# Substitutions in a nanobody designed against HesB

Target, the Fe-S cluster assembly protein HesB from Nocardioides (possibly a single domain): MLTLTENASTIVKQLTHVPEAPETAGLRISGAAEEGFAVTAAGQPEAGDSVVEQDGAVVYLDATAAQQLDAMVLDAGVDDTGAVQFGLTAQA

Starting nanobody (VHH, 115 residues): QVQLQESGGGLVQAGGSLRLSCAVSGITSSYNYMYWYRQAPGKQRELVAIITSGGFTLYADSAKGRFTISRDNTKNTVYLQMDNLKPEDTAVYYCNAYDGGTHYWGQGTQVTVSS

Here is the predicted structure of the unmutated complex.
């Protein structure tokens, strides 16, 4: 199952957890590595989504992404320009 | 204190376009996030798009490909360009700012898409 680094959990929460908005808000990763994964915001899971909940951060995965990211770690950070960057690495 | 004022809403035909604006004042942090949310009658407030001070954007699935969030830091203004509008896009659209650990809401602007 996909896991998150501490940095990724923090950034996902900062982006998606807004007062007055649903507590189920999170990121959604969809598609396949061959086309490049799409990252969107989601307020709730779609039918067939897998849910990763870690340290208060929520990530939804469509069926293909869940299978392909099963052994991966999502990391995130802010680069020198202030832009948010997401990355994937293999689990040890 | 952060203040937000939305504008640009109105009545538009399905398939049409609108550009919403959010004038922002009082931002104190160099790292801040700007959001567009919307709320249709009887529904929860839902995220439409995010833009960070560094230019990272994130869209809801329903908005991706049709809506574009942008910001002009020199004018302290955030925009939502909405193209190919559908009746289900009818809602009050709210601007939200995250600055210094606090979220601030605007008053909202009504968008109505007729069939």
């Amino acid at each position: 199952m996909l896991t998150l680094t501490e940095n990724a959990s923090t950034i996902v929460k900062q982006l998606t957890h807004v007062p007055e908005a649903p507590e189920t808000a999170g990121l959604r990763i969809s598609g396949a590595a061959e086309e490049g994964f799409a990252v969107t915001a989601a307020g709730q899971p779609e039918a067939g989504d897998s849910v990763v909940e870690q340290d208060g951060a929520v990530v939804y995965l469509d069926a293909t992404a869940a299978q392909q990211l099963d052994a991966m770690v999502l990391d995130a950070g802010v680069d020198d320009t202030g832009a948010v960057q997401f990355g994937l690495t293999a689990q040890a | 204190q952060v203040q937000l004022q939305e504008s640009g809403g109105g009545l538009v035909q399905a398939g049409g376009s609108l550009r919403l604006s959010c004038a922002v004042s009082g931002i104190t942090s160099s790292y801040n996030y700007m959001y567009w949310y919307r709320q249709a009658p009887g529904k929860q407030r839902e995220l439409v798009a995010i833009i960070t001070s560094g230019g990272f954007t994130l869209y809801a699935d329903s908005a991706k490909g049709r809506f574009t969030i942008s910001r002009d830091n020199t004018k302290n203004t955030v925009y939502l360009q909405m193209d190919n509008l559908k009746p289900e896009d009818t809602a009050v659209y709210y601007c939200n700012a995250y600055d210094g650990g606090t979220h601030y809401w605007g008053q909202g602007t009504q968008v109505t898409v007729s069939s």

The site on HesB comprised a helix bearing Gln14 and Leu15, the following loop, and strand residues including Leu27, Val39 to Ala41, and Gly82 to Val84. Numbering is sequential along each chain, rather than by an antibody scheme. All structures and binding effects described here were computed, and none was measured. Each trial made substitutions in the working design, the best nanobody up to that point, and was compared with it.

## Trial 1

The CDR2 substitution p.Ile50Val was predicted to boost binding. The shorter side chain only grazed target Leu15, against which isoleucine had rested. Binder Phe56 and Leu58 gained contact with Leu15 while Tyr33 and Tyr35 lost it, and binder Trp105 formed a hydrogen bond to target Glu20. Removing a methyl group may have let the interface resettle. Val50 was carried forward.

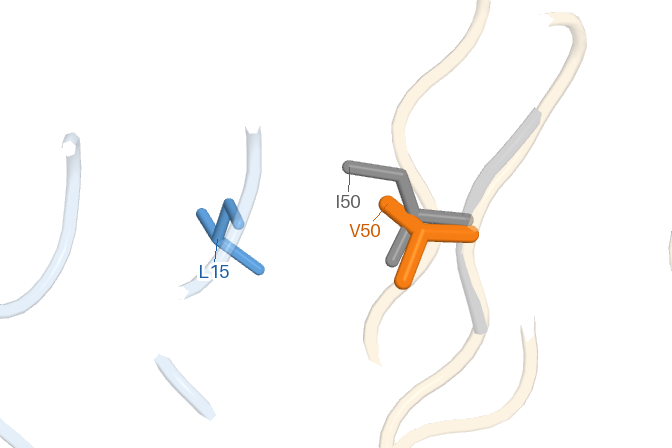
Substitution p.Ile50Val beside target Leu15, with the old side chain gray, the new one orange and target residues blue. Each close-up shows one of several predicted models, with close polar atoms joined by dashes; the discussion ignores those that don't recur across predictions.

## Trial 2

With p.Tyr33Gly in CDR1, the modelled interface deteriorated sharply. Tyrosine had both hydrogen-bonded to target Gln14 and lain against it. Glycine offers no side chain for either role, which probably explains why the variant could not be placed reliably.

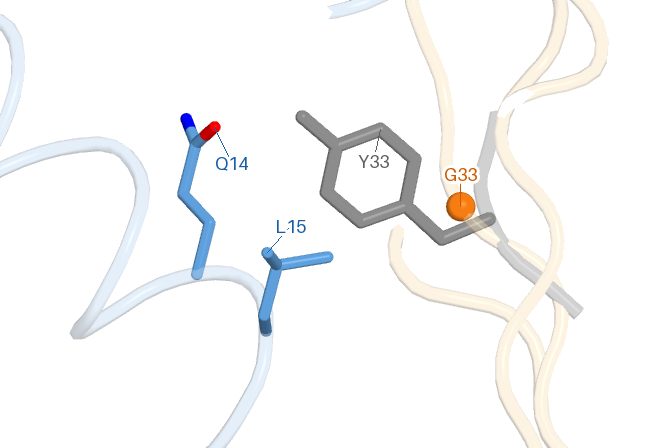
Substitution p.Tyr33Gly near target Gln14 and Leu15.

## Trial 3

The CDR3 substitution p.Asp99His left predicted binding about the same and was not kept. Neither residue touched the target consistently, although binder Tyr33 regained contact with target Leu15.

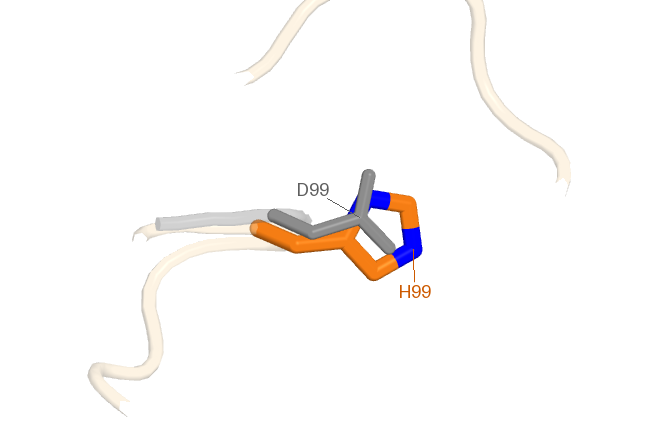
Substitution p.Asp99His, with no target residue close enough to draw.

## Trial 4

In CDR2, p.Tyr59Met came out level in the prediction and was not retained. Both residues formed a backbone-to-backbone hydrogen bond with target Ala41, an interaction that needs no particular side chain. Binder Trp105 no longer rested against target Glu20.

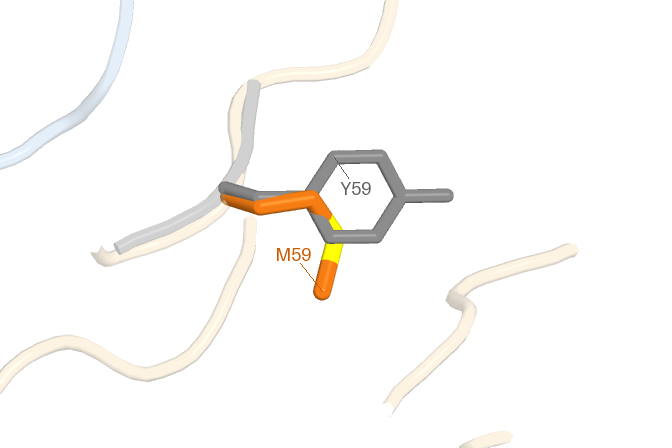
Substitution p.Tyr59Met, with no target residue close enough to draw.

## Trial 5

Together, p.Thr52Asp, p.Ser53Phe and p.Phe56Tyr in CDR2 were computed to be highly favorable. Threonine had only brushed target Leu15, Gly82 and Val84, whereas aspartate lay against Ala83 and hydrogen-bonded to the Val84 backbone. Binder Phe53 lightly touched target Thr81 and Gly82, where serine had made no stable contact. Binder Tyr56 preserved phenylalanine's contacts with target Leu15, Val84 and Phe86.

Binder Tyr33 and Tyr35 also regained target Leu15, and Tyr33 reached Val84. Anchoring CDR2 to the strand may have helped, but the gain could not be assigned to one substitution. All three entered the working design.

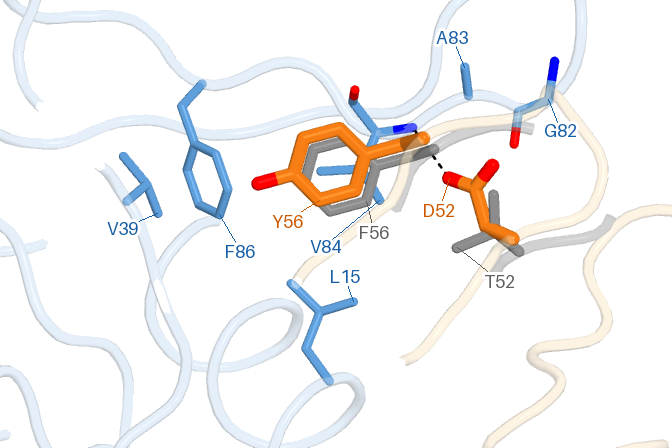
Substitutions p.Phe56Tyr and p.Thr52Asp with target Leu15, Val39, Gly82, Ala83, Val84 and Phe86.

## Trial 6

A variant combining p.Tyr35Thr (CDR1) with p.Tyr56Leu and p.Tyr59Leu (CDR2) was much less likely to bind, by the model, and had no dependable placement. Binder Tyr35 had hydrogen-bonded to the target Gln14 backbone and contacted Leu15 and Val18, Tyr56 had covered a hydrophobic patch, and Tyr59 had bonded through its backbone. The smaller replacements may have lacked reach, but their effects were not separable here.

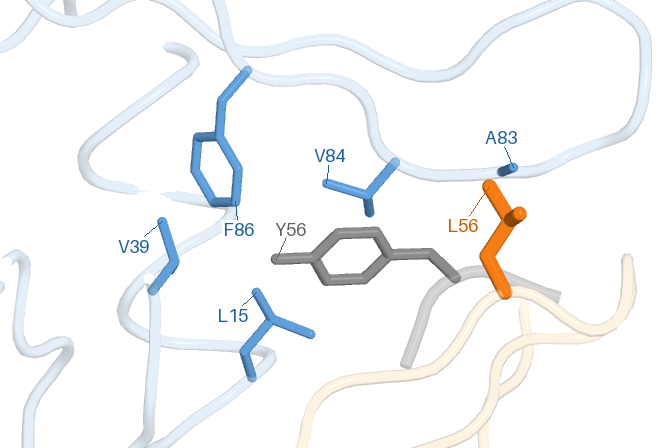
Substitution p.Tyr56Leu, overlaid on the earlier pose, with target Leu15, Val39, Val84 and Phe86.

## Trial 7

On its own, p.Asp52Met was predicted to diminish binding greatly. The position of the nanobody became uncertain. Aspartate had fitted against target Ala83 and bonded to the Val84 backbone, a role for which the longer, nonpolar methionine seemed poorly suited.

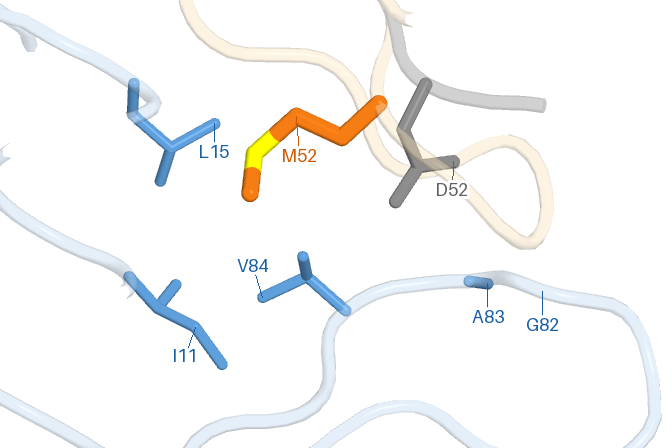
Substitution p.Asp52Met, overlaid on the earlier pose, with target Leu15, Gly82, Ala83 and Val84.

## Trial 8

The CDR2 substitution p.Leu58Arg came out far behind in the prediction. Leucine had nestled among target Leu15, Leu27, Val39, Thr40 and Ala41. A long, charged side chain is costly to bury in such largely nonpolar surroundings, a likely reason that no reliable complex emerged.

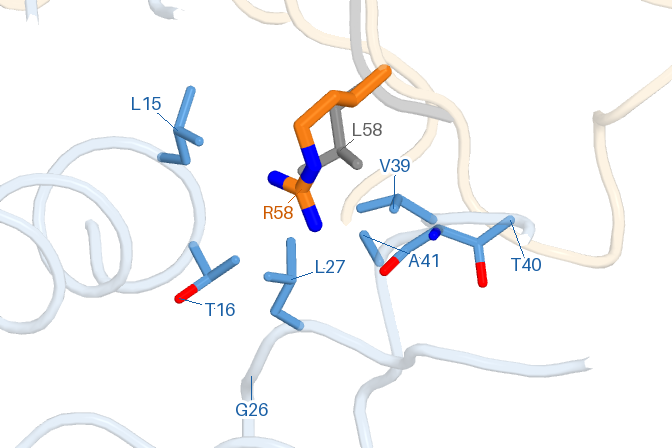
Substitution p.Leu58Arg, overlaid on the earlier pose, with target Leu15, Leu27 and Val39 to Ala41.

## Trial 9

When p.Tyr35Ala, p.Asp52Trp and p.Gly54Met were combined, the modelled interface deteriorated severely, leaving the binding mode unresolved. The variant removed binder Tyr35's ring from the target helix and Asp52's carboxylate from the strand. It also added bulk in CDR2 at Gly54, whose backbone had hydrogen-bonded to that of target Gly82. Any of these could have contributed.

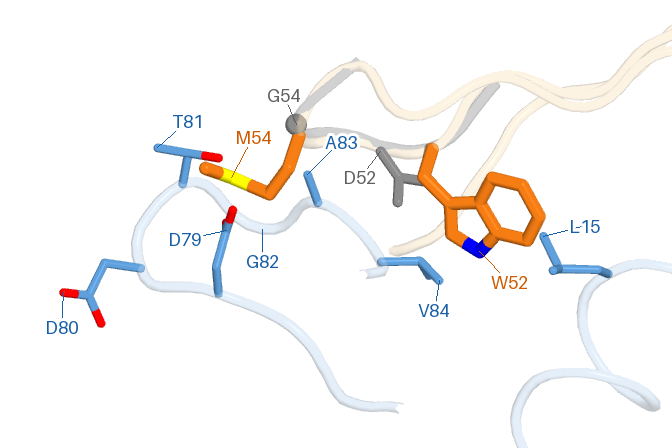
Substitutions p.Asp52Trp and p.Gly54Met, overlaid on the earlier pose, with target Leu15 and Asp79 to Val84.

## Trial 10

The substitution p.Leu58Ser was computed to be strongly unfavorable. No trustworthy placement was found. Small, polar serine presumably could not fill the space that leucine had occupied among target Leu15, Leu27 and Val39.

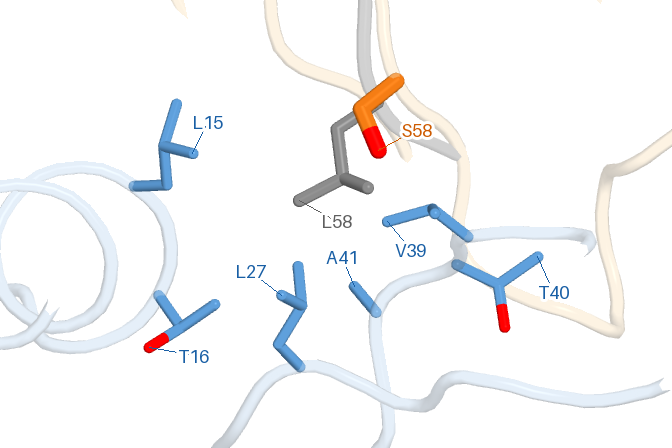
Substitution p.Leu58Ser, overlaid on the earlier pose, with target Leu15, Leu27 and Val39 to Ala41.

## Trial 11

Combining p.Tyr31Ser in CDR1 with the reversions p.Val50Ile and p.Tyr56Phe was predicted to diminish binding. Neither residue at binder position 31 engaged the target consistently, and both at position 50 touched target Leu15. Binder Phe56 kept tyrosine's partners and added target Ala83. Elsewhere, binder Tyr37 gained target Ala21 and Leu58 lost Leu15. These modest shifts did not identify the cause.

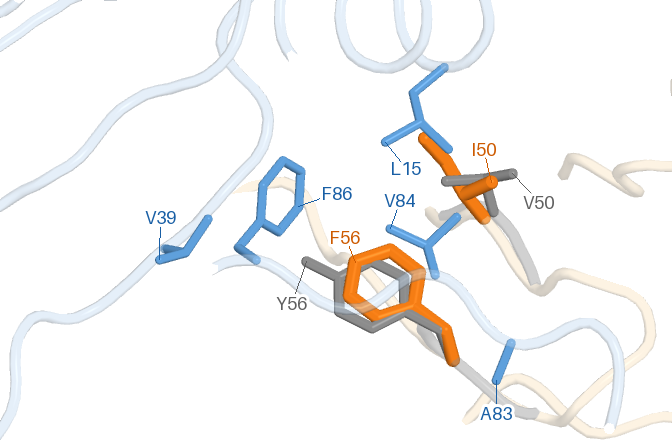
Substitutions p.Tyr56Phe and p.Val50Ile with target Leu15, Val39, Ala83, Val84 and Phe86.

## Trial 12

With p.Tyr56Leu alone, the nanobody was far less likely to bind, by the model. Leucine retained target Val84 but lost Leu15 and Phe86. Binder Gly54 also lost its bond to target Gly82, and Leu58 its contact with Leu15. Hydrophobicity alone therefore seemed insufficient without a broad aromatic ring to span the patch.

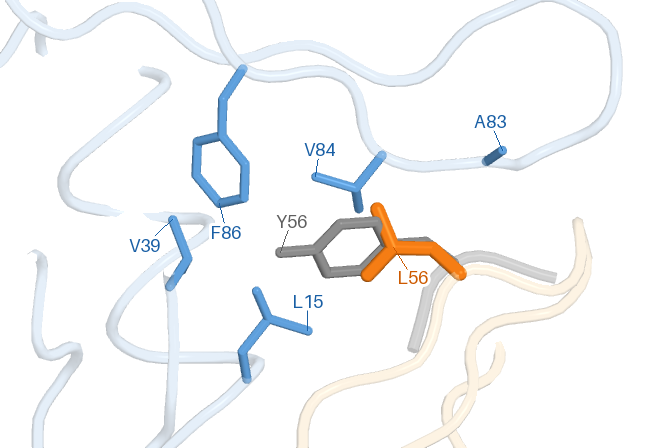
Substitution p.Tyr56Leu with target Leu15, Val39, Ala83, Val84 and Phe86.

## Trial 13

At the same position, p.Tyr56Gln came out behind in the prediction. Glutamine touched target Ala83 in place of Leu15, Val84 and Phe86, while binder Phe53 settled against target Gly82. This again suggested a need for the ring, although the contacts did not clearly explain why glutamine cost less than leucine.

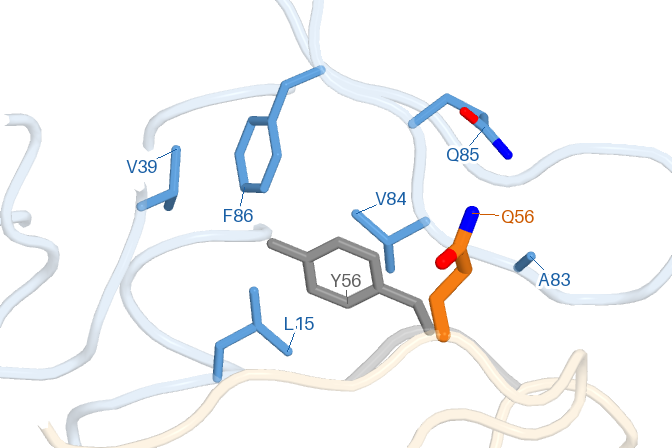
Substitution p.Tyr56Gln with target Leu15, Val39 and Ala83 to Phe86.

## Trial 14

The substitution p.Tyr31Gly was computed to be roughly neutral and was not adopted. Neither residue had a persistent target contact. Binder Tyr33 lost target Val84 and Tyr35 lost Leu15, at no evident cost.

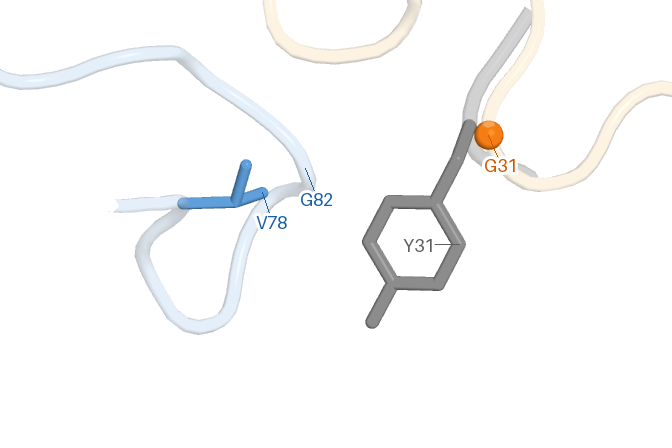
Substitution p.Tyr31Gly near target Val78 and Gly82.

## Trial 15

Introducing p.Leu58Trp was predicted to diminish binding drastically. The variant had no well-defined position on the target. Although hydrophobic, tryptophan was probably too large for leucine's place among target Leu15, Leu27 and Val39, suggesting that shape mattered alongside polarity.

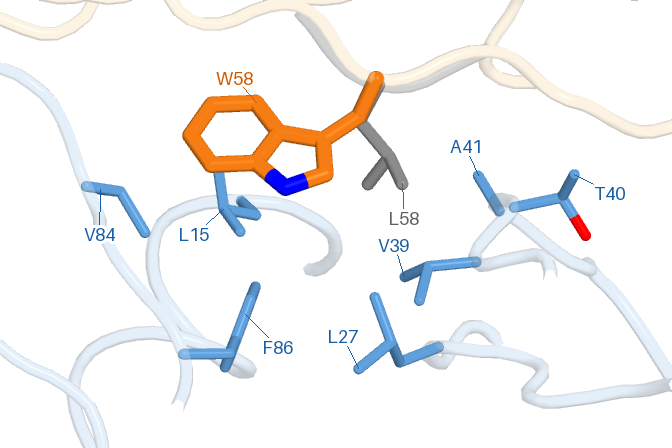
Substitution p.Leu58Trp, overlaid on the earlier pose, with target Leu15, Leu27, Val39, Val84 and Phe86.

## Trial 16

The set p.Tyr33Arg, p.Tyr35Phe and p.Tyr59Trp came out far behind in the prediction, with no credible arrangement of the complex. Arginine replaced a ring that had touched target Gln14, Leu15 and Val84, and phenylalanine lacked the hydroxyl needed to bond to the Gln14 backbone. Tryptophan could in principle have kept the backbone bond to target Ala41. Individual effects remained unresolved.

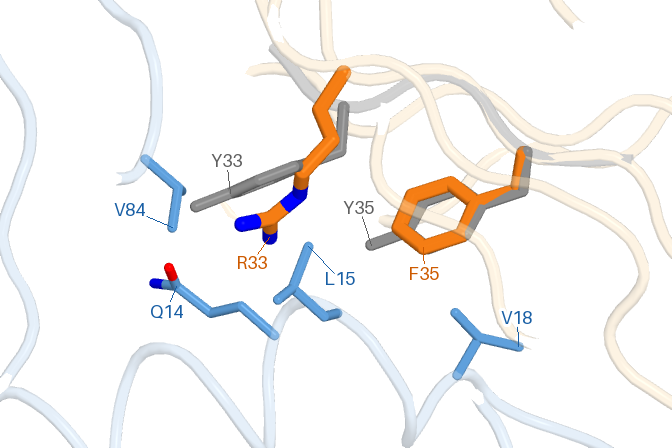
Substitutions p.Tyr33Arg and p.Tyr35Phe, overlaid on the earlier pose, with target Gln14, Leu15, Val18 and Val84.

## Trial 17

With p.Asp52Trp alone, the modelled interface deteriorated greatly. The nanobody adopted a different pose, with tryptophan against target Val18, Ala21 and Ala41, away from aspartate's partners Ala83 and Val84. As with methionine, a large side chain apparently could not replace the compact polar one.

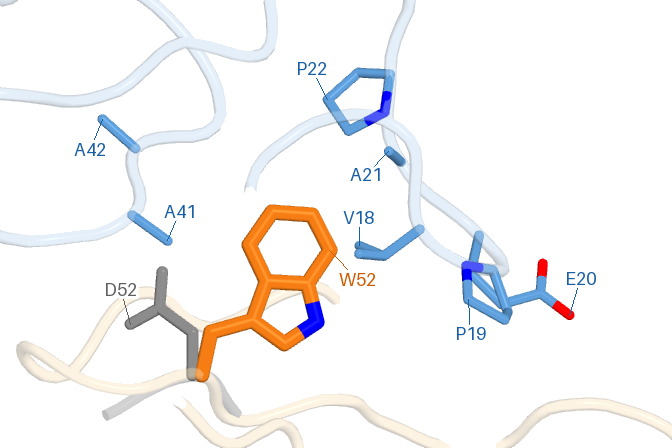
Substitution p.Asp52Trp, with the old binder overlaid on the new pose, near target Val18 to Pro22, Ala41 and Ala42.

## Trial 18

The substitution p.Tyr31Ile was computed to be favorable and entered the working design. Neither tyrosine nor isoleucine made lasting contact with the target, so the contacts did not explain the gain.

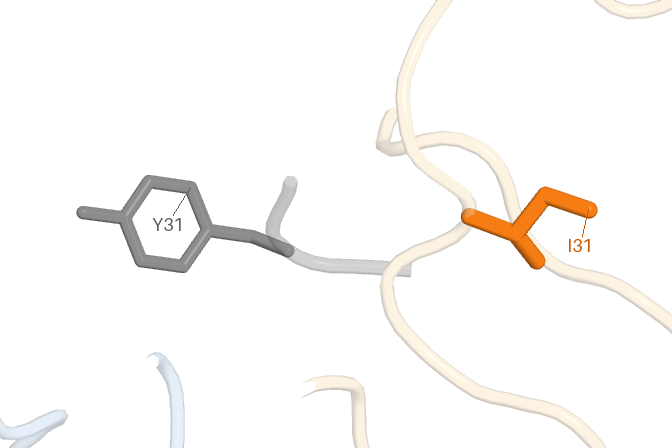
Substitution p.Tyr31Ile, with the old binder overlaid on the new pose and no target residue close enough to draw.

## Trial 19

A variant carrying p.Asp52Asn, p.Gly54Gln and p.Leu58Gln was much less likely to bind, by the model, and could not be positioned with confidence. It removed the charge beside target Val84, added a side chain near Gly82, and put a polar amide among Leu15, Leu27 and Val39. The last change echoed earlier losses at binder position 58, but none was tested separately.

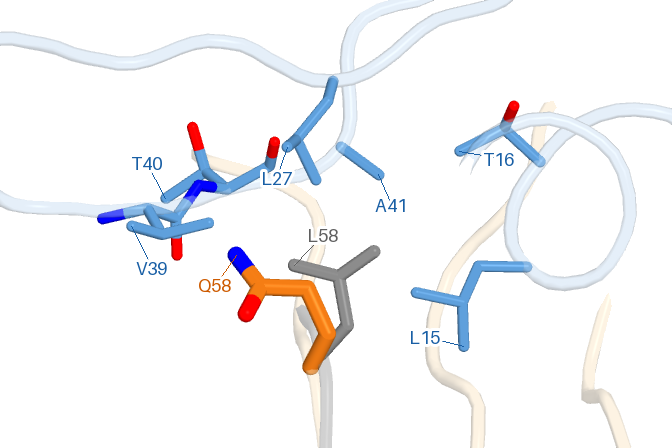
Substitution p.Leu58Gln, overlaid on the earlier pose, with target Leu15, Leu27 and Val39 to Ala41.

## Final design and preferences of the target

The best design, from trial 18, carried p.Tyr31Ile, p.Ile50Val, p.Thr52Asp, p.Ser53Phe and p.Phe56Tyr. It came out far ahead of the starting nanobody in the prediction, with a confidently modelled interface.

Final sequence: QVQLQESGGGLVQAGGSLRLSCAVSGITSSINYMYWYRQAPGKQRELVAVIDFGGYTLYADSAKGRFTISRDNTKNTVYLQMDNLKPEDTAVYYCNAYDGGTHYWGQGTQVTVSS

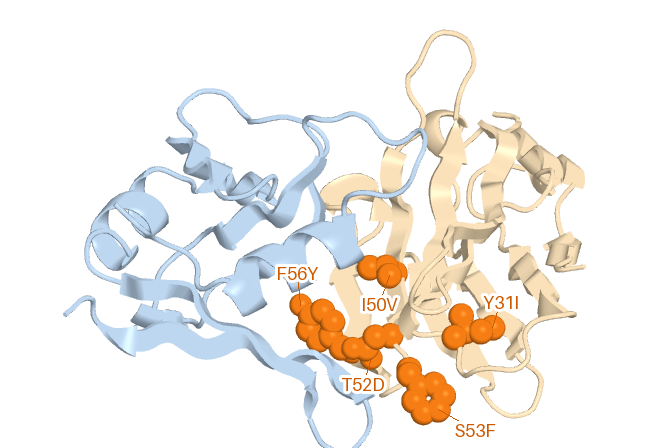
The final complex, with the target pale blue, the binder pale orange and side chains differing from the start as orange spheres.

The predictions favored a binder that surrounded target Leu15 and fastened CDR2 to the nearby strands. In CDR2, they favored leucine at position 58 among target Leu15, Leu27 and Val39, an aromatic ring at 56 across Leu15, Val84 and Phe86, and compact aspartate at 52 against the Val84 backbone. Valine was preferred to isoleucine at binder position 50. In CDR1, Tyr33 supplied a ring and a hydrogen bond at target Gln14, and isoleucine was preferred at 31 for unclear reasons.

Binder Tyr35 and Gly54 also formed hydrogen bonds and appeared worth keeping, though they were changed only in combinations. Binder Tyr37, His103 and Trp105 covered the target loop around Val18 and went untested, while positions 59 and 99 each tolerated a replacement. The predictions argued against stripping the side chain from binder position 33, adding bulk at 52, losing the ring at 56, or placing a charged, small polar or oversized residue at 58.